The target is a RICIN domain-containing protein with this sequence: MSARIANAAAASSYHTIKNMAYSQCVDAPGGVLNVRLQLANCNGSSTQNWAFVSTGSADTYYLVNQASGYCAEVNNGTSVPGEAVDEYFCDGLASEQWVETPVIVDQKVGAKFRHVGTNLCLDTVSSTGSQLMQWSCDDAHPAAAQVWTVS

The starting design is a 72-residue minibinder: MLLIFEALELVAQQFPAEGFPEIPKADILEFLLDQGVSESQAQTVVDFLDSLSDEQKYAVREQLLEEAAERQ

This is the structural model for those sequences.
């Protein structure tokens, strides 16, 4: 594990990541290693708080869960659309790195988070309890399902 | 290092609503650089704002201010 990422996260501000389409927060249930990230009602839990730790590349971050200290990642070596986003030990690999890009949908600003390893975007299938996935950055239904507000 | 959202919020807070869409890109860039925002992030923010219609610029400014107020 990278002590550098853990130390940076400990010194960081923590943020919620809310889905623009469904108004629910990115959650790592129980803060458990390898747990699949989900949408959940925003409740202020440390499992729904994320530090954005710079990778040193422009607008590219590790997303470190406050409760667990793990990084949001895509678990496997394939570029398969629909593959789950989970949390795992922060080891600095491309599978744990996300690019923040501002976008506007229906007069509201949000961000897309593009996975460095696969160039697919953080997305969700539907509402509450929905597993988060990587998906084509140009094929969200609704468009706001791939758009997130950070606060 | 700031998130793009934090840089956008700084712009919304710095510049008044009246004439917001007409604020020169150079003024926004200079402001962000003075705040310590990297040149790369400052340019991303400026390019994003420049891509918006006047109506969208007003809406984005109001959203960012409302969200900032909710955190306080």
């Amino acid at each position: 594990m990278s002590a550098r990422i853990a130390n940076a996260a400990a010194a960081s501000s923590y943020h919620t990541i809310k889905n623009m389409a469904y108004s629910q927060c990115v959650d790592a249930p129980g803060g458990v290693l390898n747990v699949r990230l989900q949408l959940a009602n925003c409740n202020g839990s440390s499992t729904q708080n994320w530090a954005f730790v710079s990778t040193g590349s422009a607008d590219t971050y590790y997303l470190v869960n406050q409760a667990s200290g793990y990084c949001a990642e895509v678990n496997n070596g394939t570029s398969v659309p629909g593959e789950a986003v989970d949390e795992y030990f922060c080891d600095g690999l491309a599978s744990e790195q996300w690019v923040e890009t501002p976008v506007i949908v229906d007069q509201k600003v949000g961000a897309k988070f593009r996975h460095v390893g696969t160039n697919l975007c953080l997305d969700t299938v539907s509402s509450t309890g929905s597993q988060l996935m990587q998906w084509s950055c140009d094929d969200a239904h609704p468009a706001a399902a791939q758009v997130w507000t950070v606060s | 290092m700031l998130l793009i959202f934090e840089a956008l919020e700084l712009v919304a807070q710095q510049f008044p609503a009246e004439g917001f869409p007409e604020i020169p890109k150079a003024d926004i860039l200079e402001f962000l650089l003075d705040q310590g925002v990297s040149e790369s992030q400052a340019q991303t923010v400026v390019d994003f704002l420049d891509s918006l219609s006047d109506e969208q610029k007003y809406a984005v400014r109001e959203q960012l201010l409302e969200e900032a107020a909710e955190r306080q």

The site lies mostly on the target's strands. The binder's opening loop and first helix meet a mixed surface formed by the target's His15, Phe52, Tyr61 and Val150 and its acidic Asp59 and Glu100. The binder's third and fourth helices cover a nonpolar patch made of target Pro102, Val103, Ile104 and Val109. All structures and outcomes here are computed predictions, untested by experiment.

## Trial 1: L2A, L3E, Q63M, L64A

With these four replacements, the binder is predicted to end up binding far worse. Binder Leu3 rests against target His15, Phe52 and Tyr61, whereas glutamate gives up that packing and brings a negative charge near target Glu100. Binder Ala64 no longer reaches target Val109, and positions 2 and 63 lose hydrogen bonds. Repulsion and lost contacts may both contribute.

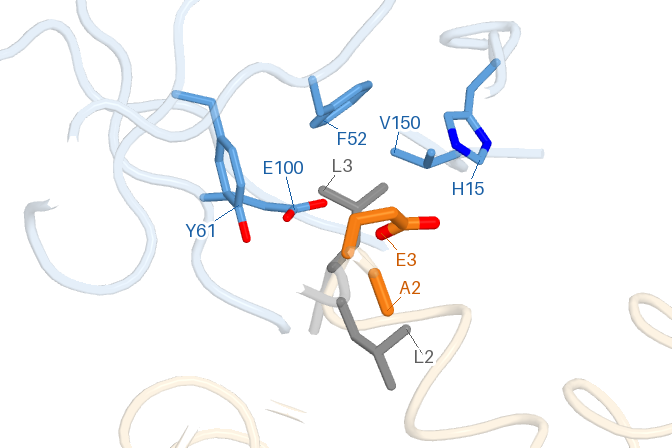
L3E and L2A, with old side chains in gray, new ones in orange, and target residues including His15, Phe52, Tyr61 and Glu100 in blue. Dashes in these pictures mark polar contacts in a single prediction; only those that persist from model to model count as bonds in the text.

## Trial 2: L3F, L8A, F48I, R71W

Consider this set, which sharply worsens predicted binding. In the binder's third helix, Phe48 spans target Pro102, Val103 and Val109, but the smaller isoleucine reaches only Pro102. The new aromatic rings at binder positions 3 and 71 find additional partners, apparently without making up for the losses.

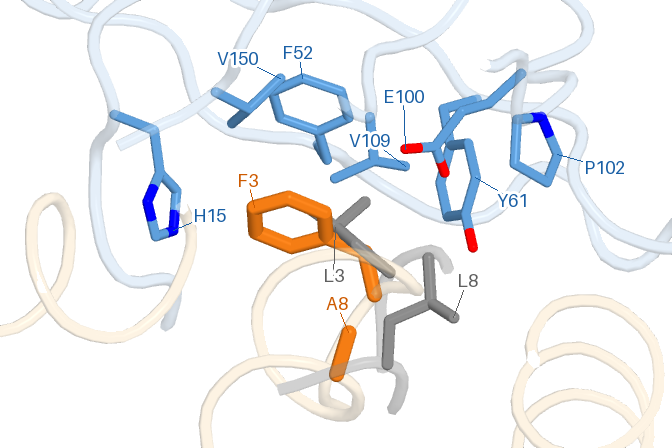
L3F and L8A near target His15, Tyr61, Pro102 and Val109.

## Trial 3: F5E, E55Y

In the modelled complex, this pair strongly reduces affinity. Glutamate at binder position 5 still touches target Val150, as phenylalanine does, but sits close to the like charge of target Glu100. That repulsion plausibly outweighs the new packing of binder Tyr55 against target Gln107.

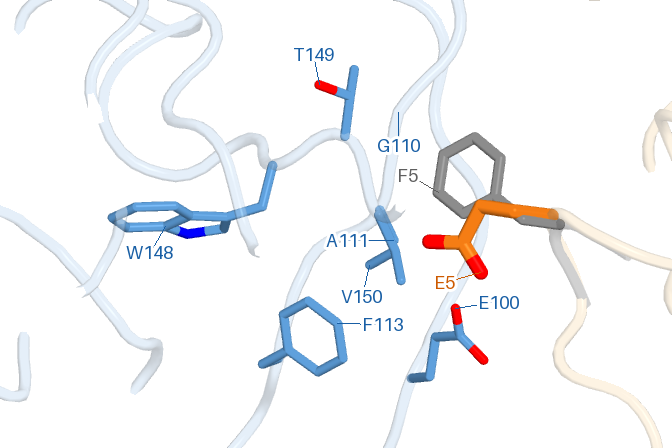
F5E among target Glu100, Ala111, Trp148 and Val150.

## Trial 4: L2E, F48M

As for L2E with F48M, the binder is expected to bind far worse. Binder position 2 loses its backbone hydrogen bond to target Tyr61. Binder Met48 stays on the nonpolar patch, trading target Val103 for Ile104, though a flexible chain may fill this space less well than a flat ring.

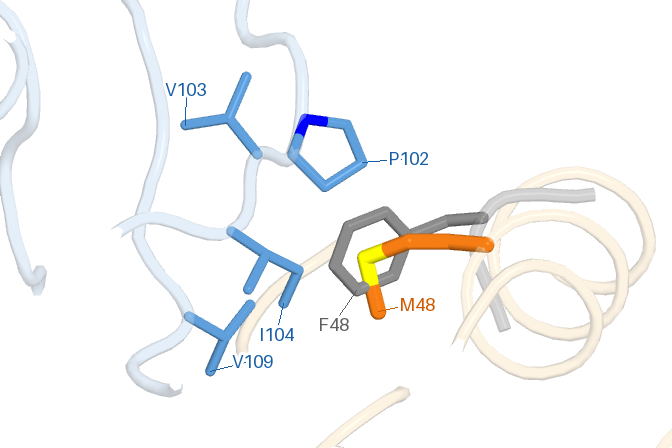
F48M beside target Pro102, Val103, Ile104 and Val109.

## Trial 5: L8V, S40L

Consider L8V with S40L, which worsens computed binding. Binder Leu40 makes fuller contact with target Ala58 than serine does, but shortening binder Leu8 removes its light touch on target Pro102 and Val109. Binder Arg71 also leaves target Ser151. These small shifts do not clearly explain the result.

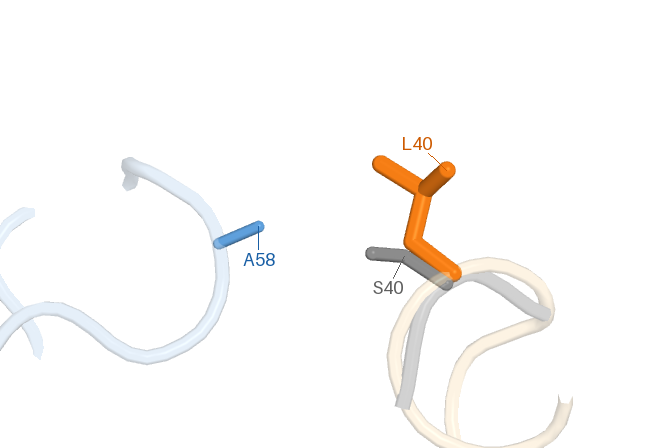
S40L beside target Ala58.

## Trial 6: Q41F, F48A

This variant is predicted to be strongly affinity-reducing, and the binder cannot be placed reliably. Phenylalanine cannot supply the hydrogen bonds that binder Gln41 makes to target Asp59 and Tyr61, while alanine at 48 removes the ring covering the nonpolar patch. Either loss could be responsible.

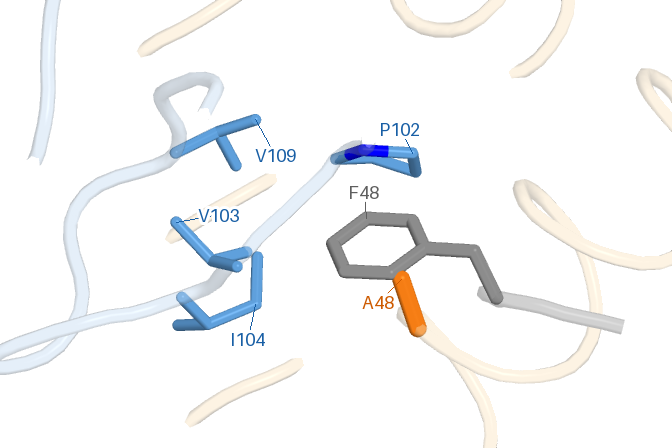
F48A with target Pro102, Val103, Ile104 and Val109.

## Trial 7: I4V, Q41T

With I4V and Q41T, the binder ends up with better predicted binding. Binder Val4 keeps isoleucine's contacts with target Asp59, Glu100 and Pro102, including the backbone hydrogen bond to Glu100. Binder Thr41 still bonds to target Asp59, though no longer to Tyr61. Binder Phe5 and Ser40 gain packing against target His15 and Ala58, respectively, so the shorter side chains may let the helices settle more closely. Both replacements carry forward as the best design so far.

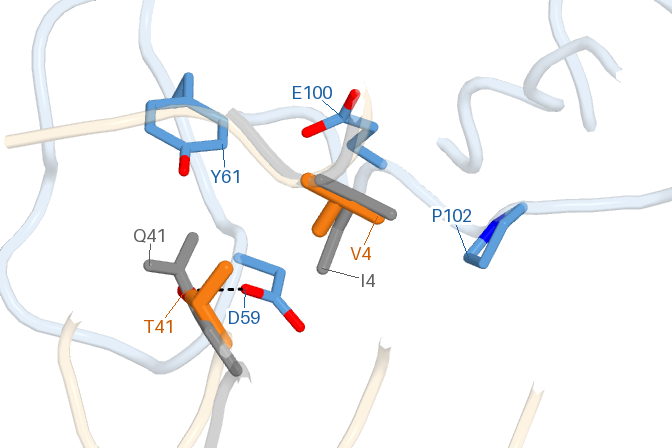
I4V and Q41T near target Asp59, Tyr61, Glu100 and Pro102.

## Trial 8: L3T, G19A

Consider L3T with G19A, which leaves modelled binding about level with the best design so far. Binder Thr3 loses leucine's contact with target His15 but retains Phe52 and Tyr61, suggesting that a small, uncharged side chain suffices. Binder position 19 lies in a loop with no lasting target contact. Neither replacement is kept from this trial.

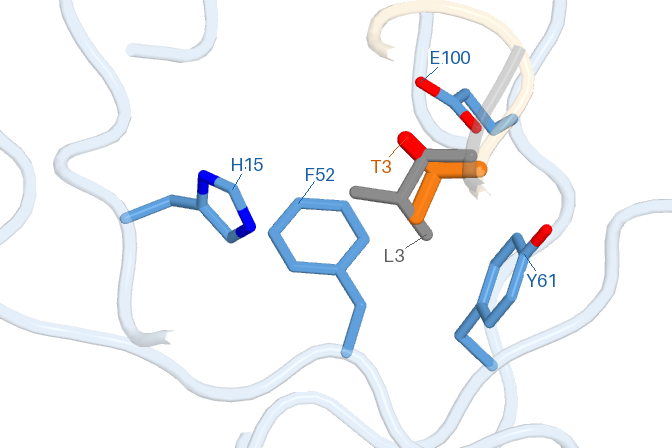
L3T beside target His15, Phe52, Tyr61 and Glu100.

## Trial 9: L3T, E22S

For the computed complex, this pairing is roughly affinity-neutral and is not adopted. Binder Thr3 again rests on target Phe52 and Tyr61, while loop position 22 stays off the interface. As in the previous trial, binder Phe5 shifts from target His15 toward Val109 and Gly110, which points to L3T as the source of that shift.

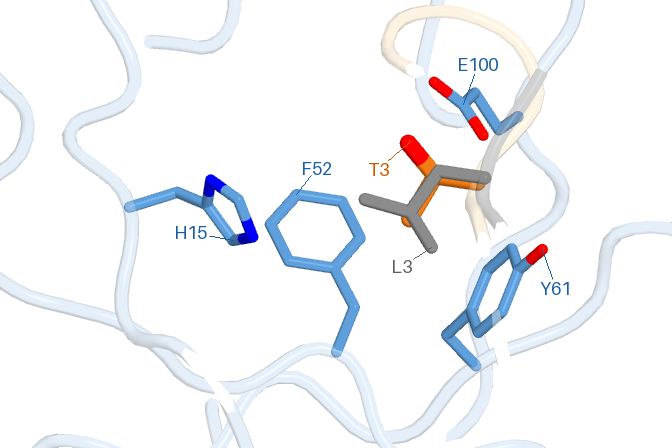
L3T with target His15, Phe52, Tyr61 and Glu100.

## Trial 10: F5I, T44H, F48V, L64N

As for these replacements, predicted binding ends up far worse, with no dependable arrangement of the complex. The binder loses two interface rings, the Thr44 hydroxyl that can bond to target Asp59, and the nonpolar Leu64 against target Val109. Their separate costs cannot be told apart.

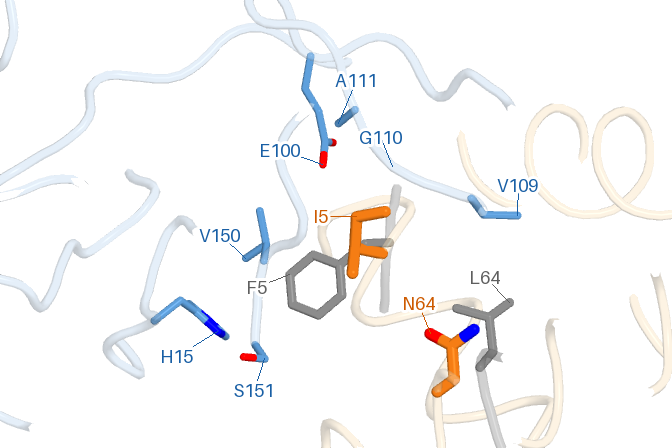
F5I and L64N with target His15, Glu100, Val109 and Val150.

## Trial 11: T44Y, A59R

Consider T44Y with A59R, which greatly weakens expected binding. Binder Arg59 adds a hydrogen bond to target Gln107, but binder Tyr44 loses threonine's bond to target Asp59. The backbone bond from binder Phe5 to target Glu100 also disappears, suggesting that added bulk disturbs the seating of the first helix.

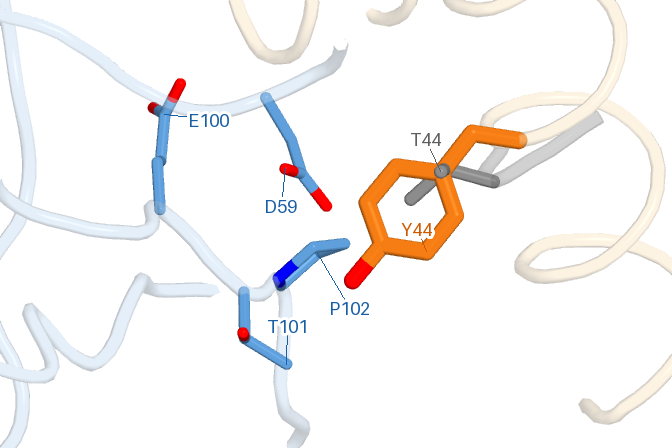
T44Y beside target Asp59, Glu100, Thr101 and Pro102.

## Trial 12: L3N, T41I, F48L, R71Y

This combination greatly reduces predicted affinity and yields no trustworthy placement. Isoleucine lacks the hydroxyl that suits binder Thr41 to target Asp59, and leucine at 48 offers the nonpolar patch no ring. These are plausible costs, but the new contacts are unknown.

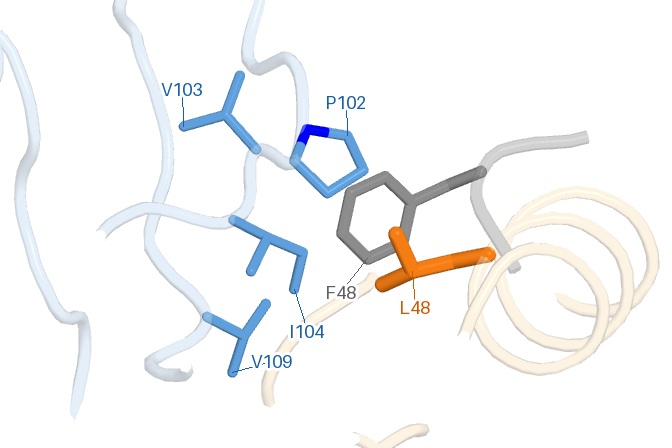
F48L with target Pro102, Val103, Ile104 and Val109.

## Trial 13: L3K, F5Y, T44R, E67Q

With this set, the modelled binder ends up binding far worse. Every new residue makes a polar contact, including a salt bridge from binder Arg44 to target Asp59, yet binder position 5 loses its backbone bond to target Glu100. Polar groups must shed water to enter an interface, and the new bonds may not repay that cost.

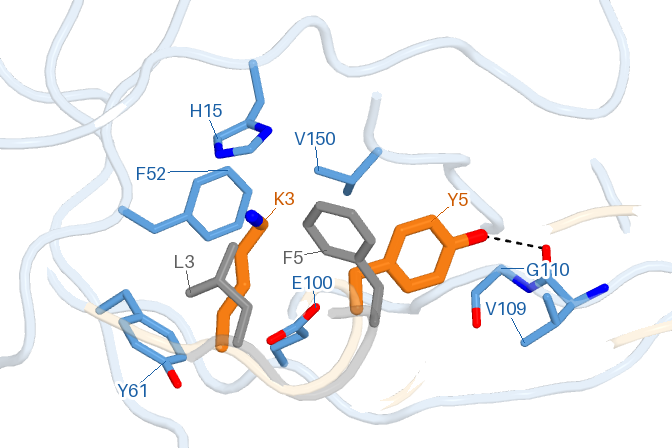
F5Y and L3K near target His15, Tyr61, Glu100 and Val109.

## Trial 14: M1Q, L3T, E6D, E67M

Consider these four replacements, which improve predicted binding. Binder Gln1 gains contact with target Ser54, and binder Met67 lies against target Thr149, which glutamate only grazes. Binder Thr3 keeps target Phe52, while position 6 remains marginal. Binder Phe5 moves from target His15 onto Val109, Gly110 and Ala111. Since L3T is about neutral in two earlier pairings, the gain probably involves its companions. All four carry forward into the best design so far.

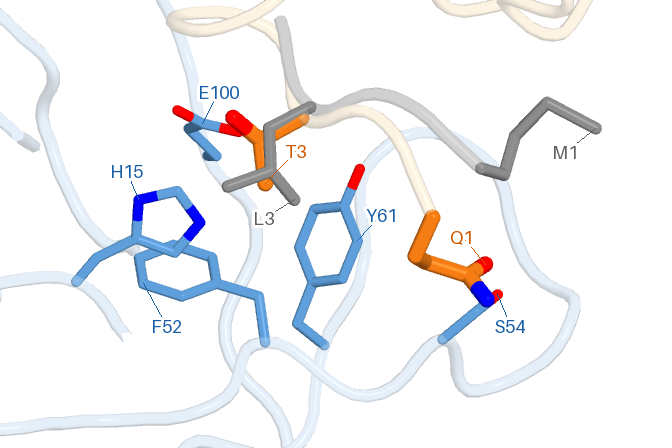
L3T and M1Q near target His15, Phe52, Ser54 and Tyr61.

## Trial 15: V4H, F5V, L8W, E55S

In the predicted complex, this variant is strongly affinity-reducing. Binder His4 bonds to target Glu100 but gives up valine's packing against Asp59 and Pro102. Binder Val5 loses the ring's reach across target Val109, Gly110 and Ala111. Binder Trp8 gains packing on target Pro102, which seems too little to compensate.

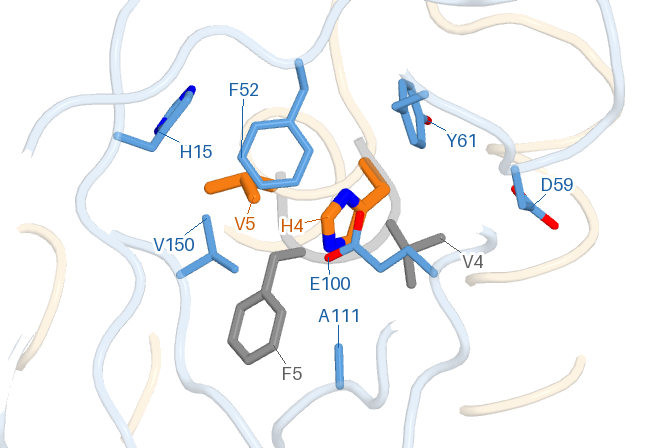
F5V and V4H near target His15, Asp59, Glu100 and Val150.

## Trial 16: L2T, F5M, S40N, L52M

As for this group, the binder is predicted to bind about as well as before. Binder Met5 preserves the backbone bond to target Glu100 and most of phenylalanine's packing, so a ring appears dispensable there. Binder Asn40 and Met52 retain contact with target Ala58 and Ile104, respectively, and binder Thr2 gains a backbone bond to target Tyr61. None is carried forward.

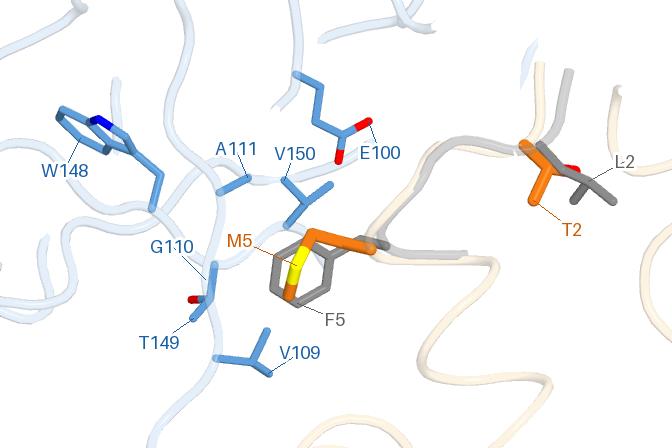
F5M and L2T with target Glu100, Val109, Ala111 and Val150.

## Trial 17: F48Y, L52M, V60I, L64G

Consider this combination, which makes computed binding far worse and leaves the binder's position uncertain. All four original residues contact the target's nonpolar patch. Tyrosine brings a hydroxyl to that surface, while glycine removes a side chain touching target Val109 and may loosen the binder's fourth helix.

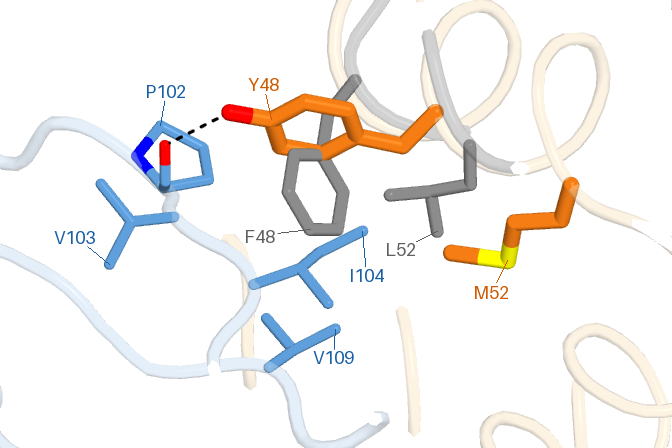
F48Y and L52M with target Pro102, Val103, Ile104 and Val109.

## The resulting design

The overall best comes from trial 14. It carries M1Q, L3T, I4V, E6D, Q41T and E67M, and is predicted to bind far better than the start, through a confidently modelled interface.

Its sequence is: QLTVFDALELVAQQFPAEGFPEIPKADILEFLLDQGVSESTAQTVVDFLDSLSDEQKYAVREQLLEMAAERQ

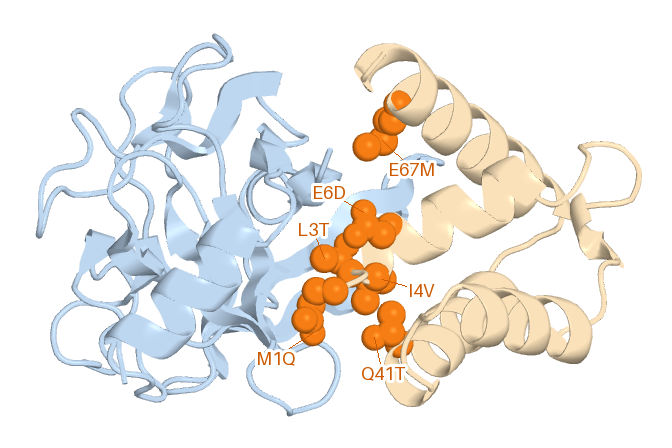
The whole final complex, with the target pale blue, the binder pale orange and side chains that differ from the start as orange spheres.

## What the target wants

The predictions favor nonpolar cover for target Pro102, Val103, Ile104 and Val109, centered on binder Phe48 and supported by Leu52, Val60 and Leu64. Every trial replacing binder Phe48 or Leu64 fares far worse, although neither is ever changed alone.

In the binder's first helix, they favor a compact, nonpolar Val4 and a long hydrophobic side chain at 5, phenylalanine or methionine, with both backbones bonded to target Glu100. Small hydrogen-bonding residues, binder Thr41 and Thr44, suit target Asp59. At the edges, binder position 3 accepts leucine or threonine, and Gln1 and Met67 add packing as part of a favored combination.

The predictions disfavor designs with glutamate at binder position 3 or 5, near target Glu100, or with bulky residues at 44, and those that gain peripheral contacts at the expense of central packing.